Biochemist: How does the starting nanobody sit on its target, the IS150 InsJ-like helix-turn-helix domain-containing protein from Bacillota?

Target: MDIGRTTTFDERVSVVEDCIANDHNYAVMAKKHKVSYQQVYTWVKKYEKNGVEALKDHRGRTKPVEEMSELEKLRYENRMLKAEKLQQQMEIDFLKKSKR

Starting nanobody: QVQLQESGGGLVQAGGSLRLSCAASGRITSNYVIGWFRQAPGKEREFVAAVRWSSGTTYNADSVKGRFTISRDNAKNTVSLQMNSLKPEDTAVYYCAASLVLSESESFYLYWGQGTQVTVSS

Predicted structure:
């Protein structure tokens, strides 16, 4: 069963790696890796905020994608934009620190 | 998946130079940061330098700025750390690491090498 399925730590790392390499395309990654949109989104968000250790907890399972309302999808897409902005800001902050 | 292997460590006199190399097996995508950390005996692992694969932009810890230069070779999937004007306090095990996030914090680094010993004698 692909939706809401249990995953291993190594799988979650692979999904995050693949998702970030593909411009944070959560929907495509969810289909490719046969996991929910929310799982991909949550794992990427956790990694970008707290690092690799955040992925050892596989409790990021959520509702199957086909059960999500349009409002829930919009909320998660908004979080995607916020996560992307956060990563860009972290990189900018690191660059400013390195220039000093 | 990425696997990392360091080489080039050894014994060198203070004021000397060494060049460390990190060979990556697997595909390094444009979003990777490859970095070097070091751990001296009895101390926590600390950030040394990193390079963003896509841009070639480099970052150095303040303690090595001006002395160490990190560089990459896309064709060989390698990253090098040129260490000049070495001091006894540079003595440590040096680790190559890979991350999808640019950070001095080791917690973001997904893949790690085995380490190579650098010893700087006074």
């Amino acid at each position: 069963m692909d939706i809401g399925r249990t995953t291993t730590f190594d799988e979650r790392v692979s999904v995050v790696e693949d998702c970030i390499a593909n411009d944070h395309n959560y929907a495509v990654m969810a289909k490719k890796h046969k996991v929910s949109y929310q799982q991909v989104y949550t794992w990427v968000k956790k990694y970008e905020k707290n690092g690799v250790e955040a992925l050892k907890d596989h409790r990021g399972r959520t509702k199957p994608v086909e059960e999500m309302s349009e409002l829930e999808k919009l909320r998660y897409e908004n979080r995607m934009l916020k996560a992307e902005k956060l990563q860009q800001q972290m990189e900018i902050d690191f660059l400013k620190k390195s220039k000093r | 998946q990425v696997q990392l292997q360091e080489s080039g460590g050894g014994l060198v006199q203070a004021g000397g130079s060494l060049r460390l190399s990190c060979a990556a097996s697997g595909r390094i995508t444009s979003n990777y940061v490859i970095g070097w950390f070091r751990q001296a005996p009895g101390k926590e692992r600390e950030f040394v330098a990193a390079v963003r694969w896509s841009s070639g932009t480099t970052y150095n810890a303040d303690s090595v700025k001006g002395r160490f230069t990190i560089s990459r070779d896309n064709a060989k999937n390698t990253v090098s750390l040129q260490m000049n004007s070495l001091k006894p306090e540079d003595t440590a095990v040096y680790y190559c690491a890979a991350s999808l996030v640019l950070s001095e914090s080791e917690s973001f680094y997904l893949y790690w090498g085995q380490g190579t010993q650098v010893t700087v004698s006074s």

Structural biologist: It lies against a mostly helical patch, held chiefly by CDR3 with help from CDR1. Binder Leu100 rests among target Val16, Glu17, Ile20 and Tyr47, while binder Phe108 covers target residues 48 to 51. Binder Tyr32 and Tyr111 hydrogen-bond to target Glu17, and binder Ser99 to target Tyr47. Numbering is sequential along each chain, not an antibody scheme.

However plausible, these structures and binding effects are computed, not measured. Each step edits the best design so far, the reference, and is compared with it.

Biochemist: What comes of binder Glu104 to Tyr with Phe108 to Ala?

Structural biologist: In CDR3, Glu104 has no stable partner, while Phe108 covers target Glu48 through Gly51 and makes a backbone hydrogen bond to Tyr47. The variant is expected to be a much weaker binder. No reliable pose emerges. Losing the ring is the likely cause, but the edits aren't separated.

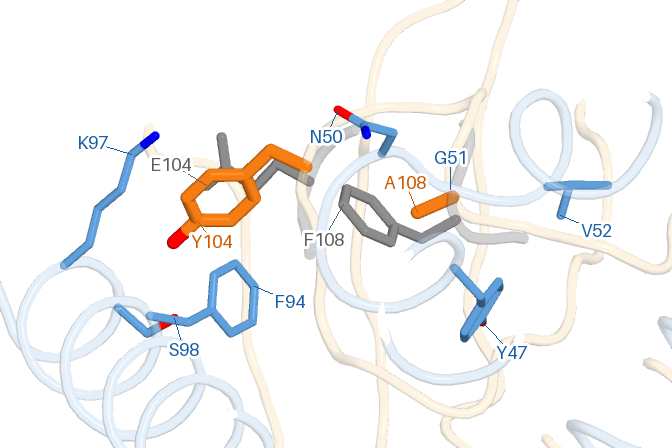
Phe108 to Ala and Glu104 to Tyr, overlaid on the earlier pose near target Tyr47, Asn50 and Phe94, with old side chains gray, new ones orange and target residues blue. These views use one predicted model apiece and draw its polar contacts as dashes; the text follows the consensus of the predictions, so the two can differ.

Biochemist: And Tyr32 to Phe, in CDR1?

Structural biologist: Tyr32 touches target Glu17 and hydrogen-bonds to it. Predicted binding is about the same, so the reference stays. Phenylalanine keeps the packing without the bond, suggesting the hydroxyl is dispensable.

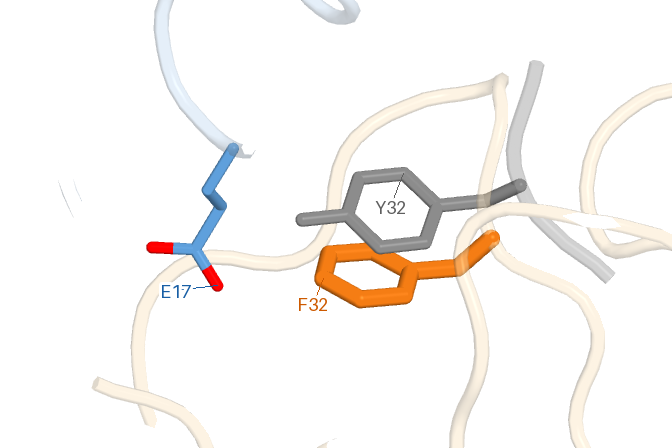
Tyr32 to Phe beside target Glu17.

Biochemist: What about Arg52 to Tyr with Leu100 to Asn?

Structural biologist: Arg52, in CDR2, only grazes target Glu91; Leu100 contacts target Val16, Glu17, Ile20 and Tyr47. A much weaker binder is expected, and its placement is uncertain. A polar amide probably suits that largely nonpolar patch poorly, though either edit could contribute.

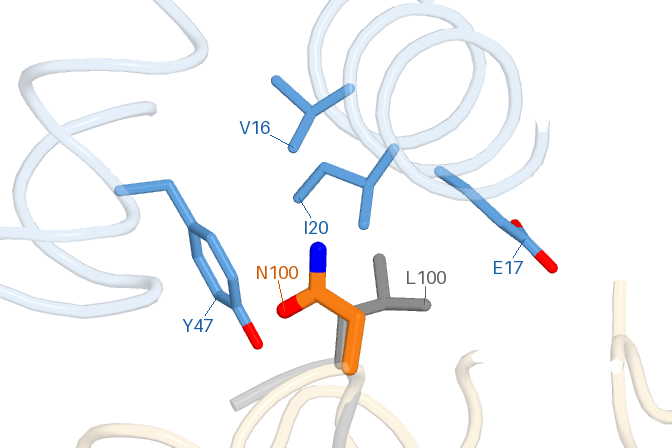
Leu100 to Asn, overlaid on the earlier pose among target Val16, Glu17, Ile20 and Tyr47.

Biochemist: How does Ser107 to Ile fare?

Structural biologist: This CDR3 serine shares a backbone-to-backbone hydrogen bond with target Val52. With isoleucine, the nanobody is expected to be a far weaker binder. It has no dependable pose; branching beside the backbone may disturb that pairing.

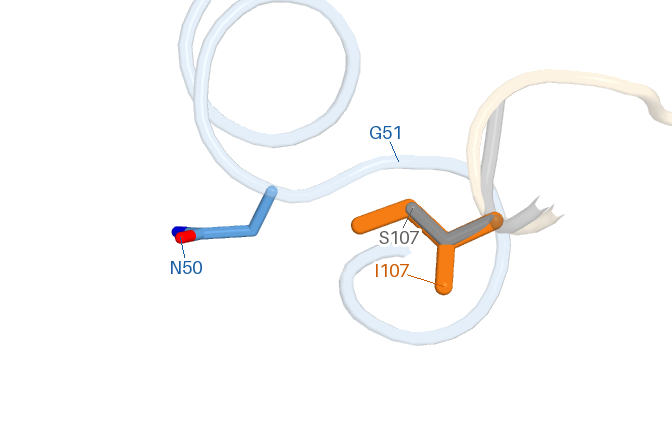
Ser107 to Ile, overlaid on the earlier pose near target Asn50 and Gly51.

Biochemist: And Thr29 to Glu?

Structural biologist: Thr29, in CDR1, leans on target Ala21. The result is expected to be a weaker binder. Its contacts are unresolved, but a longer, charged side chain may fit poorly against that methyl group.

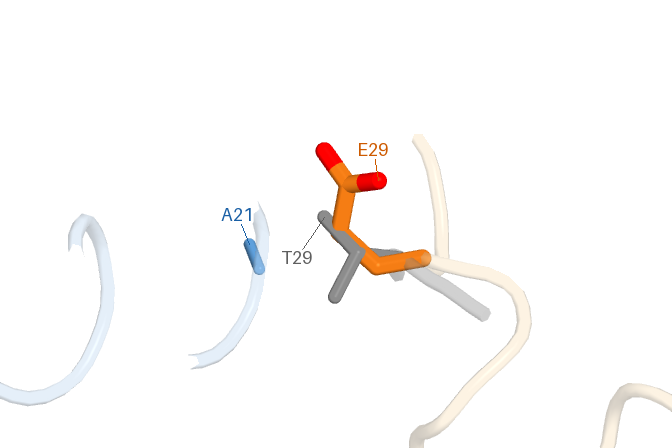
Thr29 to Glu beside target Ala21.

Biochemist: What happens with Asn31 to Ser plus Leu110 to Ala?

Structural biologist: Asn31, in CDR1, touches target Ile20 and hydrogen-bonds to its backbone. Leu110, in CDR3, meets target Tyr47 and Val52. This step is expected to give a much weaker binder, with no settled pose. Lost hydrophobic packing is plausible, though neither edit is isolated.

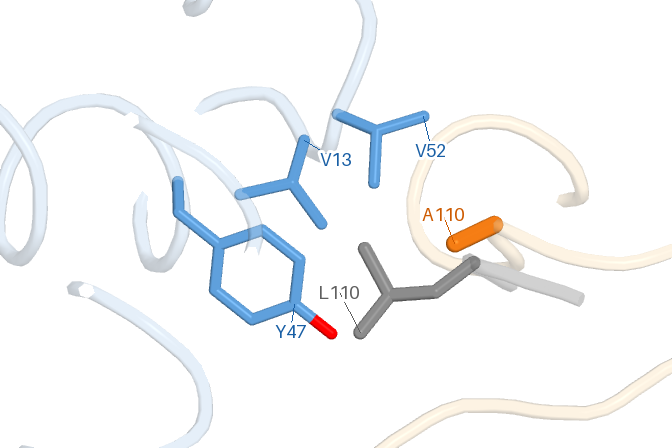
Leu110 to Ala near target Val13, Tyr47 and Val52.

Biochemist: What about Tyr32 to Glu?

Structural biologist: The reference still has its tyrosine against target Glu17. Glutamate is expected to make it a far weaker binder. The pose is uncertain, but since phenylalanine is tolerated, I suspect the missing ring, repulsion between carboxylates, or both.

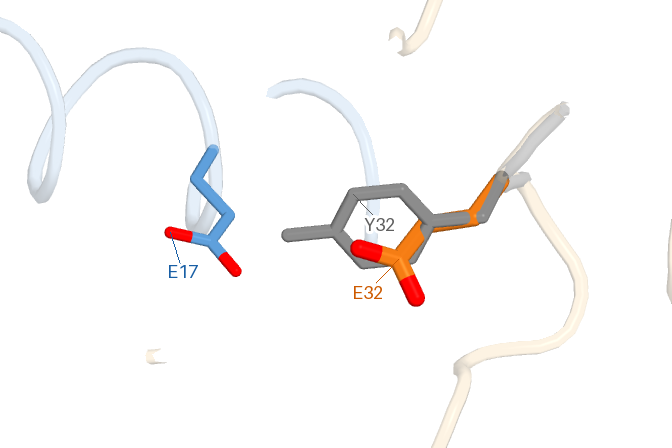
Tyr32 to Glu, overlaid on the earlier pose beside target Glu17.

Biochemist: And Asn31 to Tyr?

Structural biologist: Asn31 contacts target Ile20, including its backbone. An equally strong binder, roughly, is expected, and the edit isn't kept. Tyrosine moves both packing and hydrogen bond to target Ala21, apparently an even trade. Elsewhere, binder Phe108 gains packing with target Tyr47, while binder Val101 loses target Glu48.

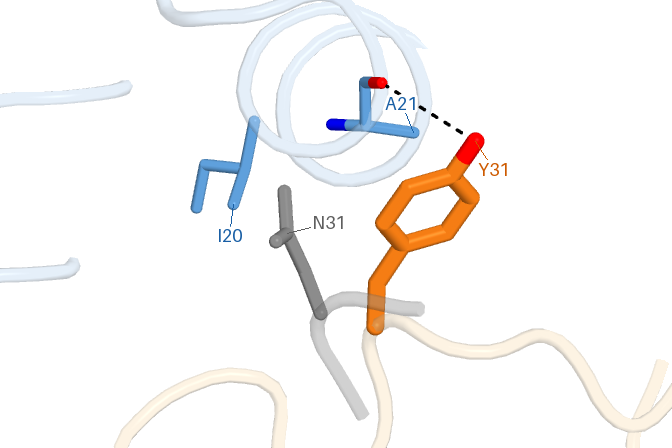
Asn31 to Tyr beside target Ile20 and Ala21.

Biochemist: What does Leu100 to Met do?

Structural biologist: Leucine sits against target Val16, Glu17, Ile20 and Tyr47, with a backbone hydrogen bond to Tyr47. The variant is expected to be a stronger binder and becomes the reference. Methionine exchanges Val16 for Ala21 and keeps the rest. Its flexible, nonpolar chain may follow the helix surface better, even though binder Asn31 loses its bond to target Ile20, and binder Val101 its contact with target Glu48.

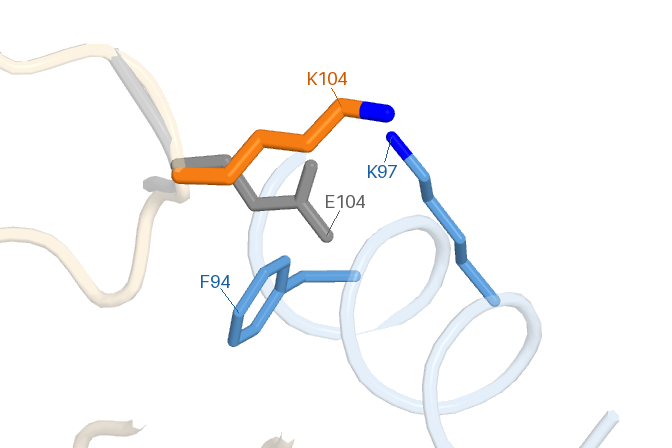
Glu104 to Lys, overlaid on the earlier pose near target Phe94 and Lys97.

Biochemist: One step comes just before that methionine edit, still on the starting design. What about Glu104 to Lys?

Structural biologist: Glu104 has no lasting target contact. Against the starting design, the lysine variant is expected to be a weaker binder and is dropped. It cannot be placed reliably, and the contacts don't explain the loss, though repulsion from nearby target Lys97 is conceivable. Only Leu100 to Met goes forward.

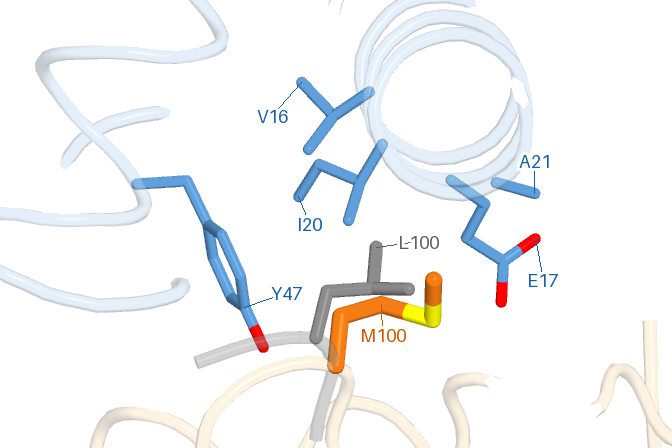
Leu100 to Met among target Val16, Glu17, Ile20, Ala21 and Tyr47.

Biochemist: On the Met100 reference, what about Leu110 to Ile?

Structural biologist: Here Leu110 touches target Val13, Glu17, Tyr47 and Val52. A stronger binder is expected, and the edit is carried forward. Isoleucine keeps those partners, while the pose shifts and binder Asn31 gains packing against target Ile20. The benefit probably lies in shape, since the two side chains are isomers.

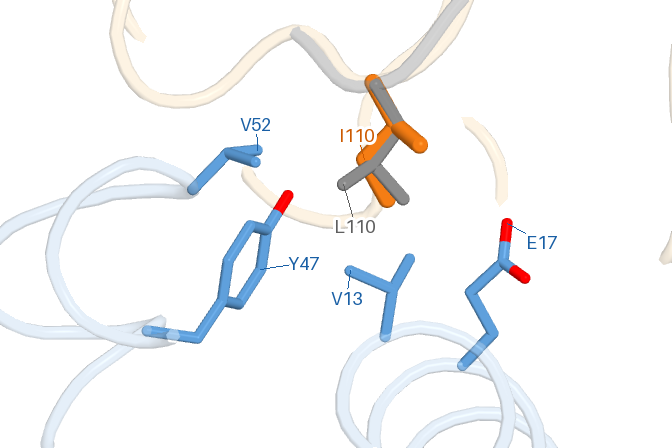
Leu110 to Ile, with the old binder overlaid on the new pose, near target Val13, Glu17, Tyr47 and Val52.

Biochemist: And Arg52 to Lys with Phe108 to Tyr?

Structural biologist: Arg52 has no stable partner; Phe108 spans target Tyr47 through Gly51. The pair is expected to give a comparable binder, so the reference stands. Lys52 stays unengaged, and Tyr108 adds hydrogen bonds to the backbone of target Glu48 and Lys49. These may merely replace bonds to water.

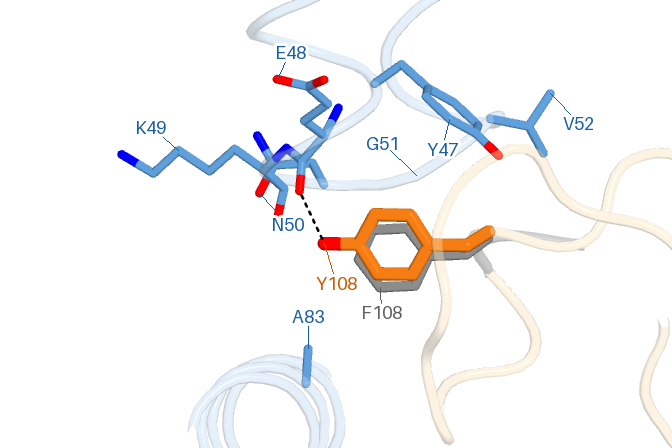
Phe108 to Tyr beside target Tyr47 through Val52.

Biochemist: How about Tyr109 to Phe?

Structural biologist: This CDR3 tyrosine just brushes target Val52. Expected binding is essentially unchanged, as is the reference. Phenylalanine makes the same glancing contact, so the hydroxyl seems to matter little.

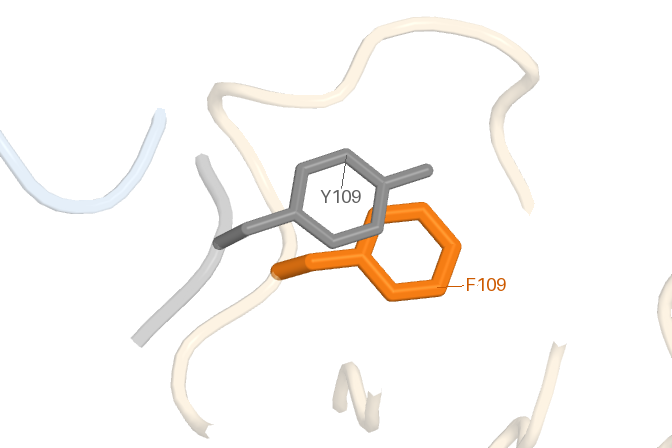
Tyr109 to Phe, with no target residue close enough to draw.

Biochemist: And Arg52 to Leu?

Structural biologist: Arg52 still makes no persistent contact. The variant is expected to be a similar binder and isn't retained. Leucine finds no partner either, suggesting this position contributes little.

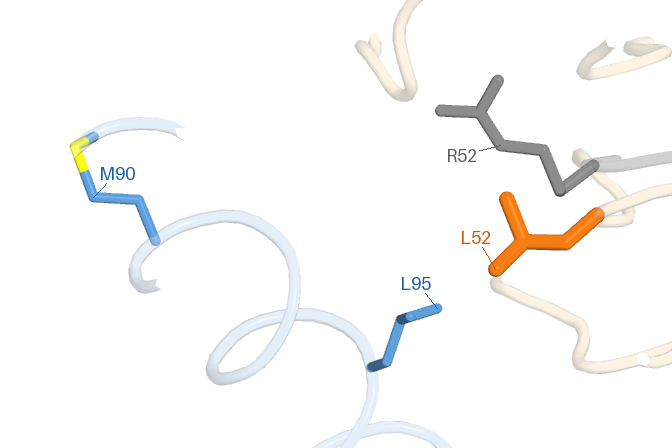
Arg52 to Leu with target Met90 and Leu95.

Biochemist: What follows from Trp53 to Leu with Ser107 to Lys?

Structural biologist: Trp53, in CDR2, lacks a stable contact, while Ser107 pairs its backbone with target Val52. This design is expected to be a stronger binder, and both edits enter the reference. Leu53 remains unengaged. Lys107 preserves the pairing, lies against target Asn50 and Gly51, and hydrogen-bonds to the backbone of target Lys49. The pose shifts, separating binder Asn31 from target Ile20 and binder Phe108 from target Asn50. Unbranched lysine may fit where isoleucine doesn't, but the gain can't be assigned to either edit alone.

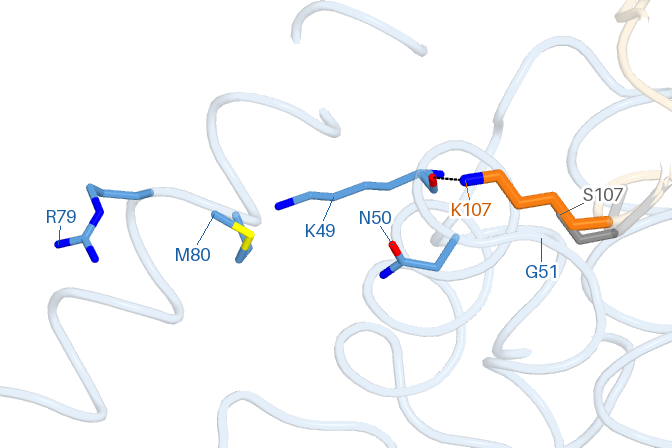
Ser107 to Lys with target Lys49, Asn50, Gly51, Arg79 and Met80.

Biochemist: And Ile110 to Trp?

Structural biologist: Ile110 nestles among target Val13, Glu17, Tyr47 and Val52. Tryptophan is expected to make a much weaker binder, so isoleucine stays. No trustworthy pose results; the indole is probably too bulky for that space.

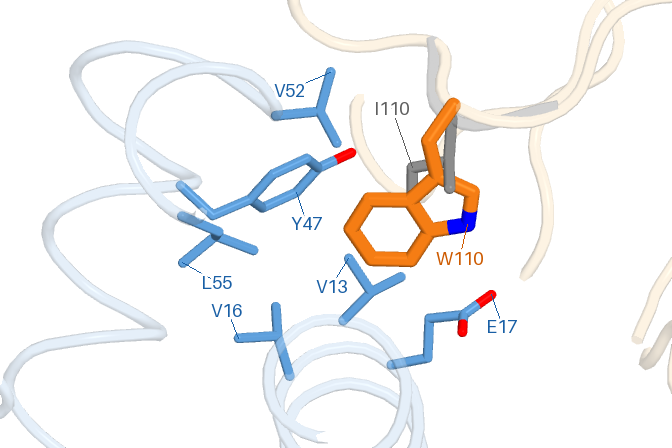
Ile110 to Trp, overlaid on the earlier pose near target Val13, Glu17, Tyr47 and Val52.

Biochemist: Which design comes out best overall?

Structural biologist: The one carrying Trp53 to Leu, Leu100 to Met, Ser107 to Lys and Leu110 to Ile. It is expected to be a much stronger binder than the start, with moderate confidence in its modelled interface.

Final nanobody: QVQLQESGGGLVQAGGSLRLSCAASGRITSNYVIGWFRQAPGKEREFVAAVRLSSGTTYNADSVKGRFTISRDNAKNTVSLQMNSLKPEDTAVYYCAASMVLSESEKFYIYWGQGTQVTVSS

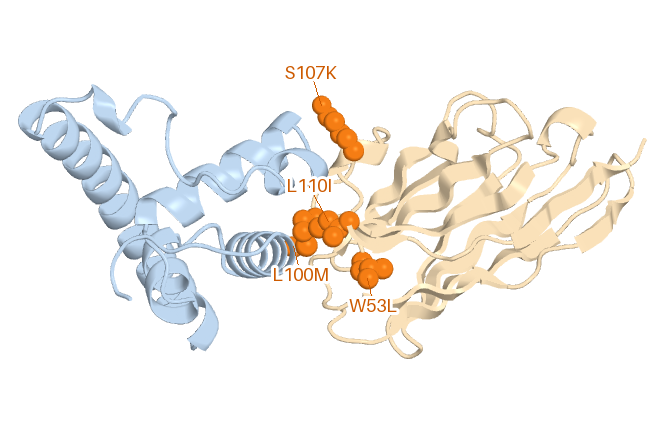
The final complex, with the target pale blue, the binder pale orange and side chains that differ from the start as orange spheres.

Biochemist: So what does this target want from a binder?

Structural biologist: The predictions favor closely fitted nonpolar side chains around target Tyr47 and the helix bearing Glu17: methionine at binder position 100 and isoleucine at 110. They favor aromatic rings at 32 and 108, phenylalanine or tyrosine alike, and backbone pairing from 107 to target Val52, with lysine there favored alongside Leu53. Binder Ser99 and Tyr111 retain their hydrogen bonds, though neither is varied, while positions 31, 52 and 109 tolerate some change.

They disfavor glutamate at binder positions 29 and 32, lysine at 104, isoleucine at 107 and tryptophan at 110. Asparagine at 100 and alanine at 108 or 110 also look risky, though that evidence comes only from paired edits.